The target was alpha-ribazole phosphatase from Roseburia.

Target sequence: MKVYLMRHGETDYNKKGLIQGTLDIPLNEFGLELAEKTKEGFKKEGLTFDYCYCSPLIRARQTAEIILRGTDTPLSYDERIREMNFGEGEGQKLADLSWNPALKNIDALFHAPEQYRATEQGESYEALLARVEDFLKHEIFPLEEKMKRVLICCHGGIIRAFLAYIKGLEIKDFWNSHQPNCSVNILEVKNQKIRILEEHKIYYTLPEEKKGSIL

Starting nanobody, numbered sequentially along its chain: QVQLVESGGGSVQPGESLRLSCQASGRLVDFYSVAWYRQAPGKQRELVARIHRSGIMVYGDSAWGRFTISRDNTRNTVYLQMTSLNVEDTAVYYCNGKRIIDEATLRTESYWGRGTQVTVSS

This is the structural model for those sequences.
């Protein structure tokens, strides 16, 4: 079975460098366009999906709705694949982390991950990876004999958690993976085994001036 | 201190099988994951297979379809069953264990065995 792990399209928070997490920010106009171009790219490659898991956050829902428009692909929402809760960092600028002492812990989350300690408002790396493990074990592996291609539409942080879990990355390297909006990571699941086939694949063409962001 | 000791390496012909063992001096269940890595001369160390405490198994491309990782928590041992060996499988095979040492930060500590040589030649 192949699993297509996709990041949602662009939001205004992505464009402005604002931390989103659990904030329910919709796609911007460019984000809608990226999802449409990604759908066209899937069609050109003859890709169809037997099932879709989607984060309940609106930016992932809007992306999945565009990708699956005109198909009979069943879709379910799953809380385990929603974005990391960044706690007191949500709504803050990434650029403010380096100088604002009130955001020192969130600065550590992104720039010194092994020093990050989650508050009651936020989520630890342990809790994030536990959600990934639980989702793989109870949703993905049981589908292996039933499905050929599964789409997972979610977020930049949770995608990095899937990859870090599978690769066995040290937590200090958690944010090193490049994950553009509407990028796809392809996994293979067979005989209770998992591997990564491809990372951050793009099915659309962008102007070269655009660069990926951490979030 | 926890130690990991590999055994079961040796010389075999192409198409033959070997079973490697990694025995922990402490409890195997205290590891978040246990993995086999290999390093051929002049190459970078690569993942062969990993087993997580949950039982989820991850395989590198070189091991896919040929190798199987398993564990016996009562013997504190992780196994690598290698089948259909070829010359490209010649390497030193290392056992690696990871423990979570700080739950709040998810810091891990890695424990490496000294390795066991596998040689495949006709």

All structures and changes in binding described here were predicted, not measured.

The first variant carried T105N in the binder's CDR3, where threonine rested against target residues E114 and R117. The predicted interaction with the target suffered greatly. The variant could not be placed on the target with confidence, so no contacts were available to explain the loss.

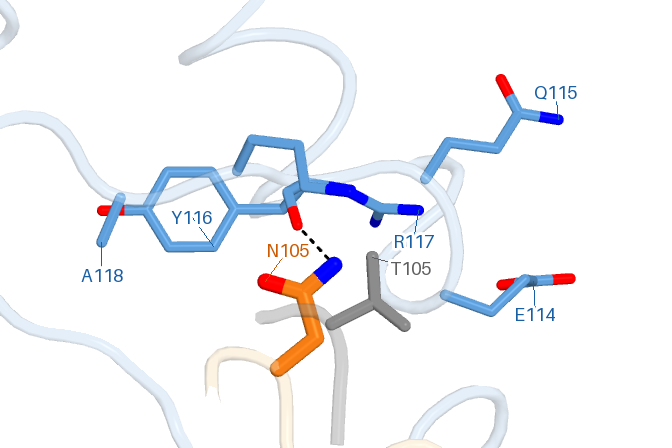
T105N near target E114 and R117, with the old side chain gray, the new one orange and target residues blue. These views use one predicted model apiece and draw its polar contacts as dashes; the description keeps to bonds found in a majority of the models.

D102G, also in CDR3, replaced an aspartate that formed a salt bridge with target R117. Compared with the starting design, the computed outcome was strongly negative for binding. No reliable bound arrangement emerged. Glycine removed the charge and, by allowing more backbone motion, may also have loosened the loop.

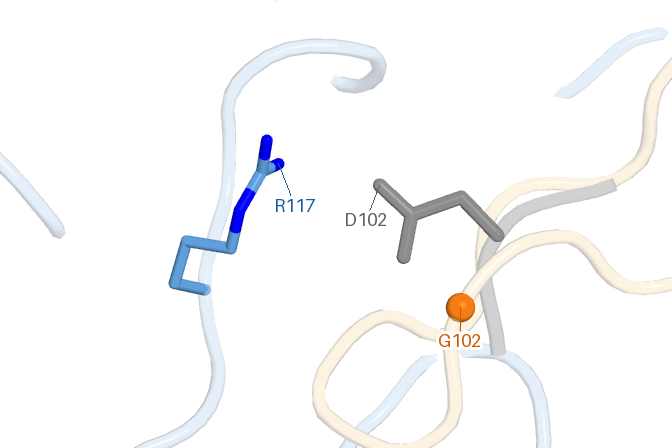
D102G beside target R117.

S110L put leucine in place of a CDR3 serine that only grazed target E170. With this mutation, affinity was expected to stay about the same. Leucine also just brushed E170, suggesting that extra hydrophobic bulk had little to offer beside a carboxylate. The starting design was kept.

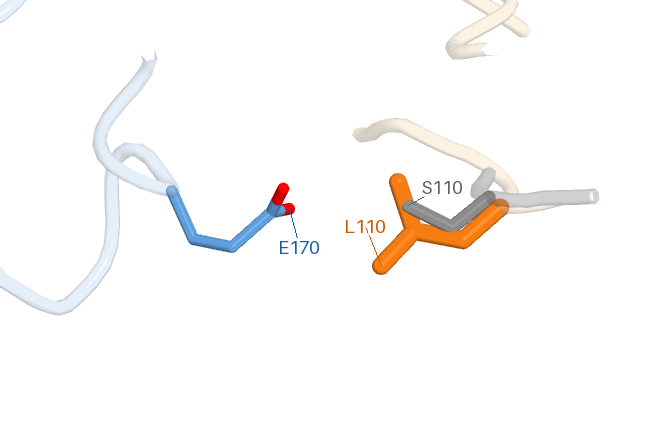
S110L beside target E170.

Y32F removed the hydroxyl from a CDR1 tyrosine that lay against Y165, on a target helix. Its predicted effect on binding was highly unfavorable. The complex was too uncertain to interpret. Because the ring was preserved, the hydroxyl presumably mattered, although the original contacts did not show how.

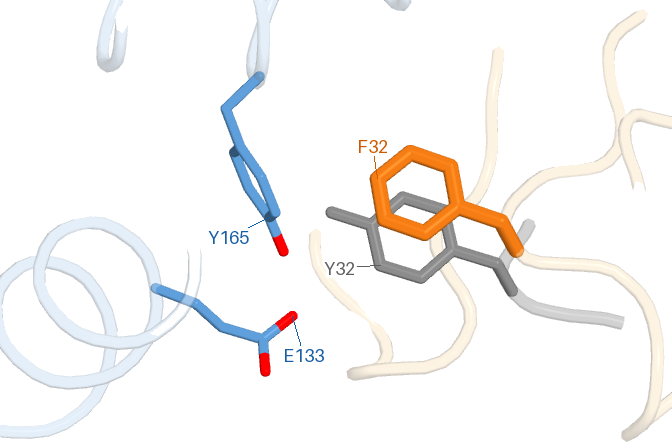
Y32F with target E133 and Y165.

S110N exchanged the binder serine at the fringe of target E170 for asparagine. In its presence, modelled binding appeared enhanced. N110 formed a hydrogen bond with E170, probably because its amide reached farther than serine's hydroxyl and offered a donor that leucine lacked. This variant became the best design so far.

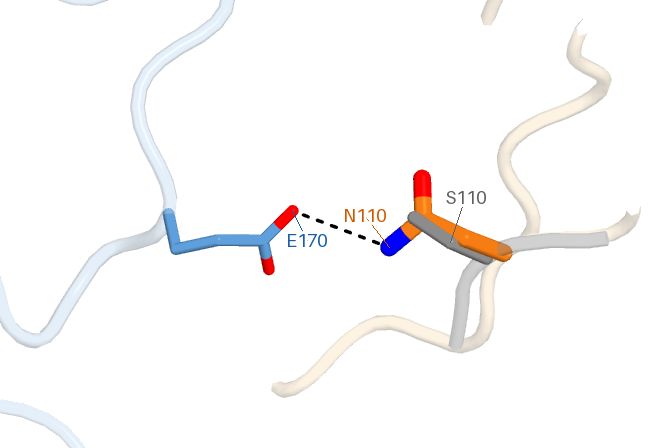
S110N beside target E170.

On that background, L106F changed a CDR3 leucine nestled against the target's helical residues Y125, E126 and L129. The predicted interaction benefited. Phenylalanine lay against target E126, L129 and I171, while binder E103 gained contact with E126. The broader ring may have covered this partly hydrophobic patch more fully. F106 was carried forward with N110.

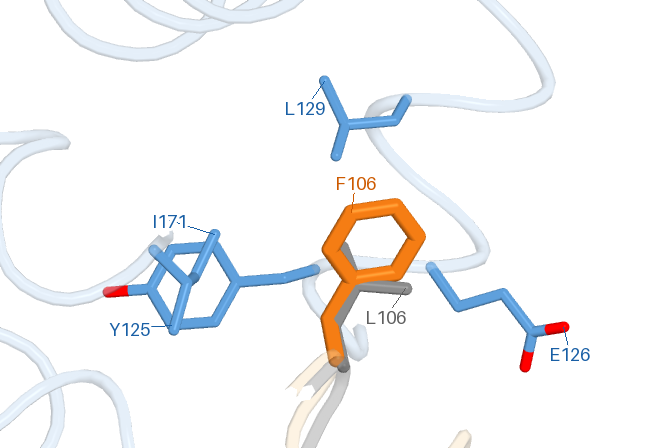
L106F among target Y125, E126, L129 and I171.

M57Q altered a CDR2 methionine that leaned on target Q192 and hydrogen-bonded, backbone to backbone, with I194 in a target strand. Against the best design so far, the computed outcome was positive for binding. Glutamine kept the backbone bond and gave up the Q192 contact, while binder framework residue T68 gained a hydrogen bond to target K193. A flexible, polar side chain may have suited these polar surroundings and let the framework settle. Q57 joined F106 and N110 in the best design so far.

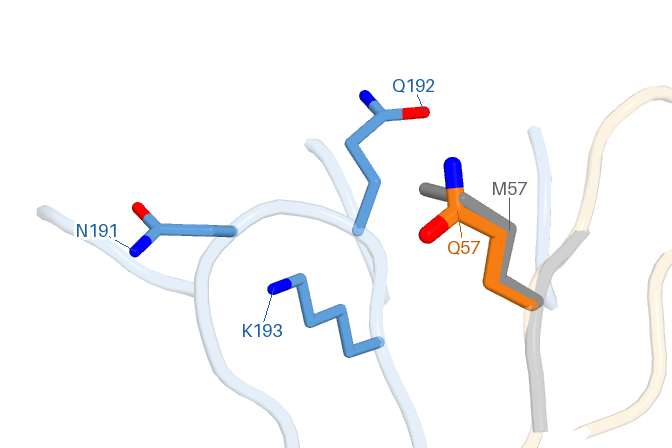
M57Q near target N191, Q192 and K193.

R50Q replaced the CDR2 arginine that donated hydrogen bonds to the target backbone at I166 and K167. Affinity was expected to fall sharply. Glutamine merely skimmed target residues Y165 through G168. Binder Y32 also lost contact with Y165, and binder K98 and T108 lost their bonds to target E170. Arginine's long reach seemed to secure a region wider than its own contacts.

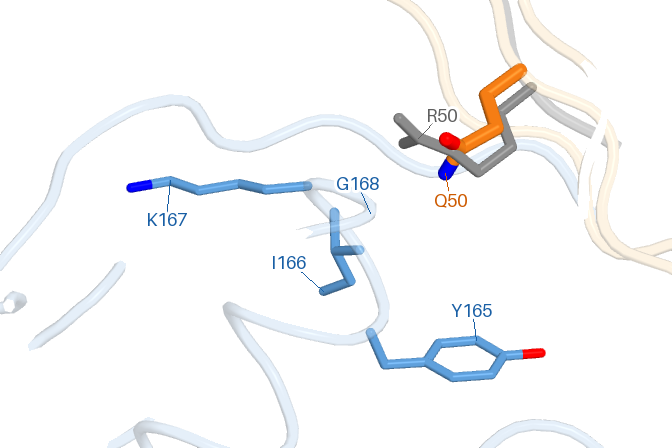
R50Q with target Y165, I166, K167 and G168.

S54N enlarged a CDR2 serine that touched target E133 and hydrogen-bonded to target Y165. The predicted effect on binding was unfavorable. Asparagine kept those interactions and added a hydrogen bond to E133, so the contacts did not explain the decline. An added hydrogen bond does not always repay the cost of shedding water and fitting a larger group.

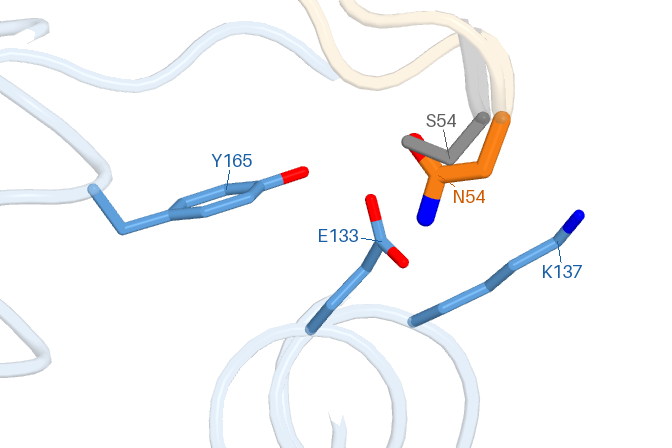
S54N near target E133, K137 and Y165.

R50K substituted lysine for the binder arginine that bonded to the backbone of target I166 and K167. With lysine present, modelled binding appeared greatly diminished. The hydrogen bonds shifted to the backbone of target Y165 and I166, and binder F67 gained a backbone bond to target K193. Together with R50Q, this suggested that neither polarity nor positive charge could stand in for arginine's length and flat array of donors.

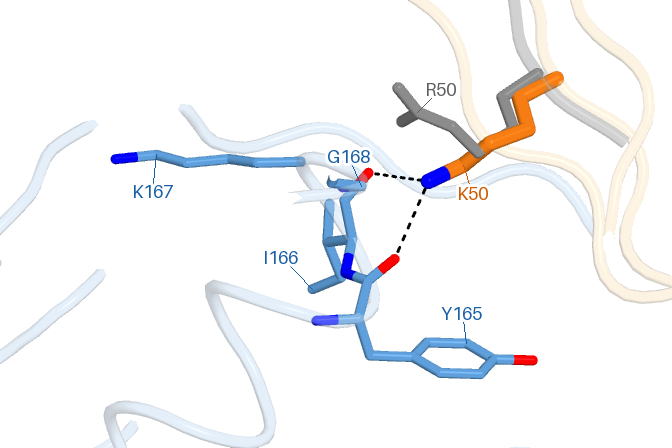
R50K with target Y165, I166, K167 and G168.

H52F changed a CDR2 histidine that sat against target Y165 and hydrogen-bonded to its backbone. The predicted interaction suffered badly. Phenylalanine still touched Y165, but its ring could not supply the bond. Binder R50 also lost its bond to target I166, although binder F67 gained a backbone bond to target K193. The site apparently favored a compact ring with polar atoms.

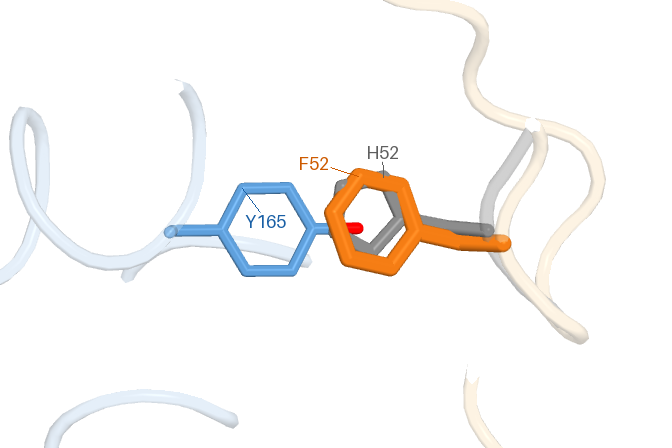
H52F beside target Y165.

T105R introduced arginine where the CDR3 threonine met target E114 and R117. Relative to the best design so far, the computed result was negative for binding. The new arginine lay against R117, bringing like charges together. Binder D102 lost its salt bridge to R117, and binder E103 its contact with target E126. Repulsion probably contributed, though the result with neutral asparagine suggested that threonine's small, branched shape mattered too.

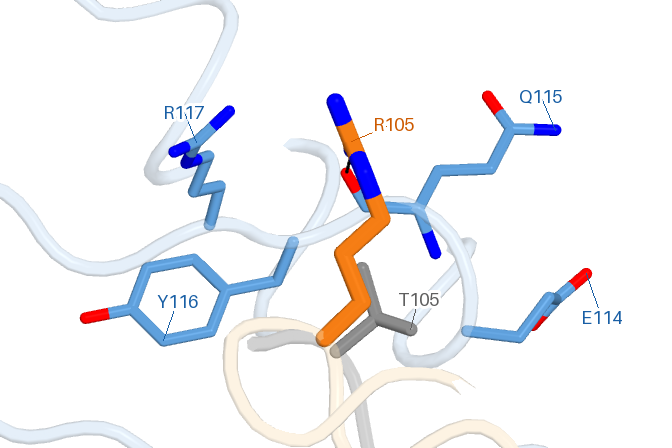
T105R near target E114, Q115, Y116 and R117.

R107G removed a CDR3 side chain that hydrogen-bonded to the backbone of target E114. Affinity was predicted to decrease. Glycine made no persistent contact with the target, and a new backbone bond between binder Q57 and target Q192 apparently did not compensate. The missing tether and a more mobile loop were both plausible causes.

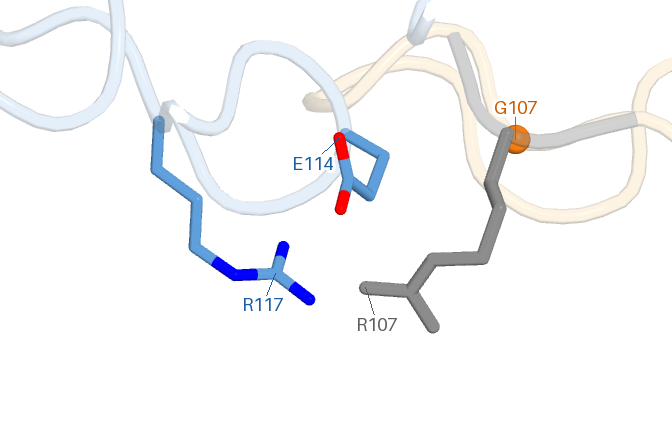
R107G with target E114 and R117.

T108E placed glutamate where a CDR3 threonine hydrogen-bonded to target E170. Its computed effect on binding was strongly unfavorable. Glutamate touched E170 without bonding to it, and the salt bridge from binder K98 to E170 disappeared. Binder R50 lost its bond to target I166 and came to rest on target G168. Setting one carboxylate beside another likely disrupted this polar network.

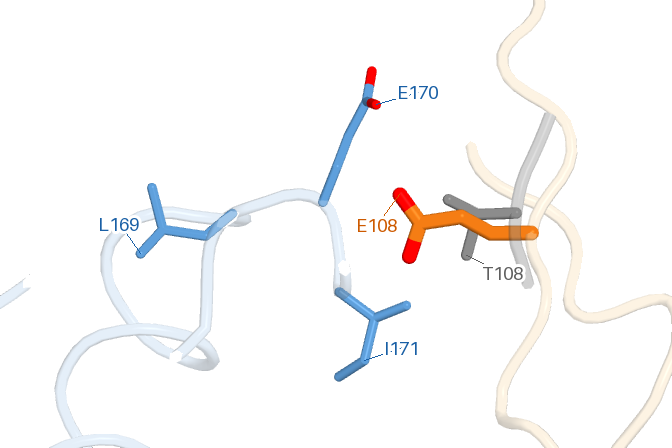
T108E near target L169, E170 and I171.

I56P replaced a CDR2 isoleucine seated against target F141 and Y165. In its presence, modelled binding appeared much weaker. Proline kept those contacts, but binder S54 traded its interactions with target E133 and Y165 for a backbone bond to target K137, and binder Y32 lost touch with Y165. Proline's constrained backbone may have reshaped the loop and displaced its neighbors.

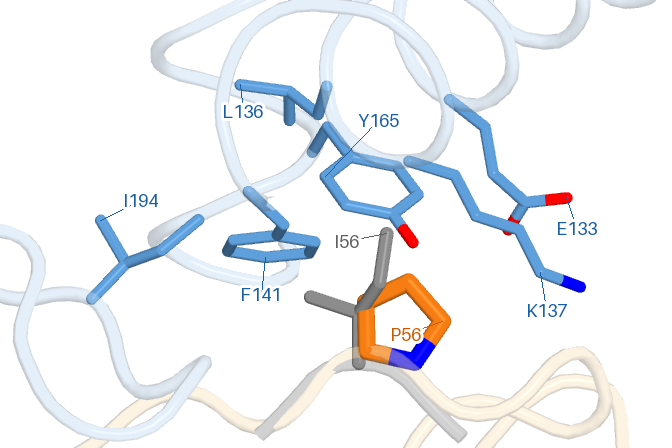
I56P among target E133, K137, F141 and Y165.

D102A shortened the binder aspartate paired with target R117 to alanine. The predicted interaction suffered. Alanine had no lasting contact with the target, pointing to the lost salt bridge as the likely cause. The decline was milder than with glycine, perhaps because alanine kept the loop firmer, although the two mutations were made on different backgrounds.

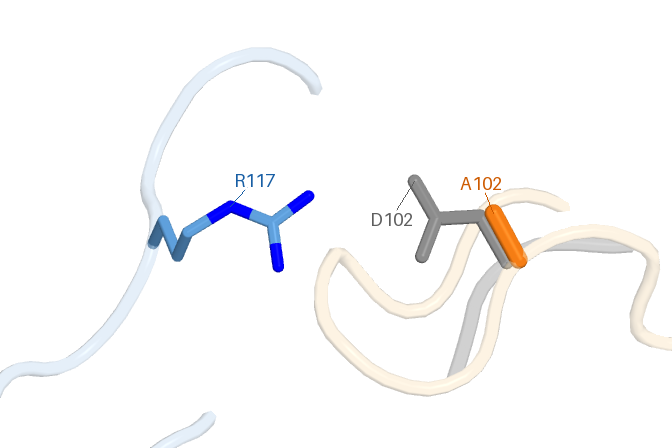
D102A beside target R117.

Q57Y put tyrosine at the CDR2 position whose backbone paired with target I194. Against the best design so far, the computed outcome was strongly negative for binding. The pairing survived, but binder T68 lost its bond to target K193, and binder Y32 its contact with target Y165. Since methionine, glutamine and tyrosine all allowed the backbone bond, the rigid ring probably acted by shifting how the nanobody sat.

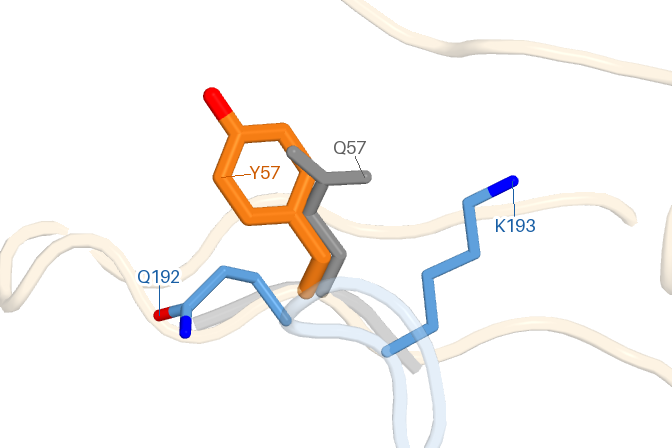
Q57Y near target Q192 and K193.

D102T exchanged the binder aspartate that bridged to target R117 for threonine. Affinity was expected to drop. Threonine made only glancing contact with R117. As with glycine and alanine, the absence of a negative charge was the likely problem, and a hydroxyl seemed a poor substitute.

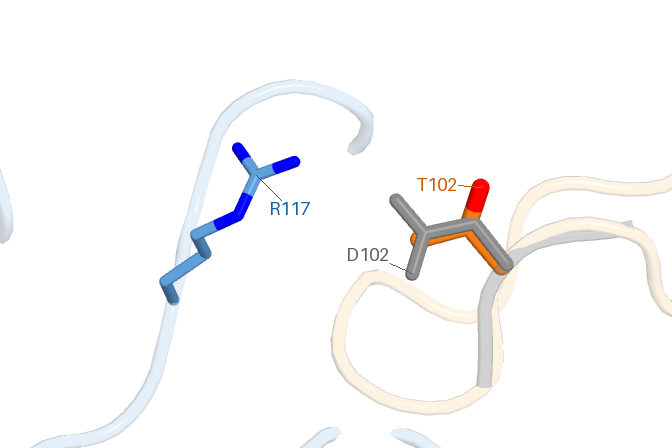
D102T beside target R117.

The best design overall combined M57Q, L106F and S110N. Its interface was modelled with confidence, and it was predicted to bind far better than the starting nanobody.

Final sequence: QVQLVESGGGSVQPGESLRLSCQASGRLVDFYSVAWYRQAPGKQRELVARIHRSGIQVYGDSAWGRFTISRDNTRNTVYLQMTSLNVEDTAVYYCNGKRIIDEATFRTENYWGRGTQVTVSS

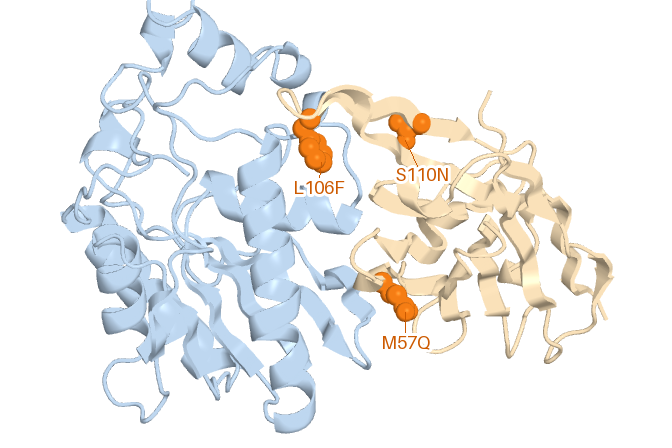
The final complex, with the target pale blue, the binder pale orange and the side chains changed by M57Q, L106F and S110N as orange spheres.

Around target Y165, I166 and K167, the predictions favored a binder with tyrosine at 32, arginine at 50, histidine at 52, a small serine at 54 and isoleucine at 56. Along the target strand containing I194, they favored backbone pairing through binder Q57 and Y59, with a flexible, polar side chain at 57. The binder's framework added support through D61, W64 and T68, although these positions were never varied.

In CDR3, the predictions favored an acid at 102 facing target R117, a compact threonine at 105, an aromatic ring at 106 against the target helix bearing L129, and arginine at 107 reaching the backbone of target E114. Target E170 was best served by the positive charge of binder K98 and neutral hydrogen-bond donors at 108 and 110.

The predictions disfavored like charges beside target R117 or E170, glycine at binder positions 102 or 107, proline at 56 and a bulky ring at 57. They also went strongly against the seemingly conservative Y32F, R50K and H52F, each of which altered a polar group near target Y165.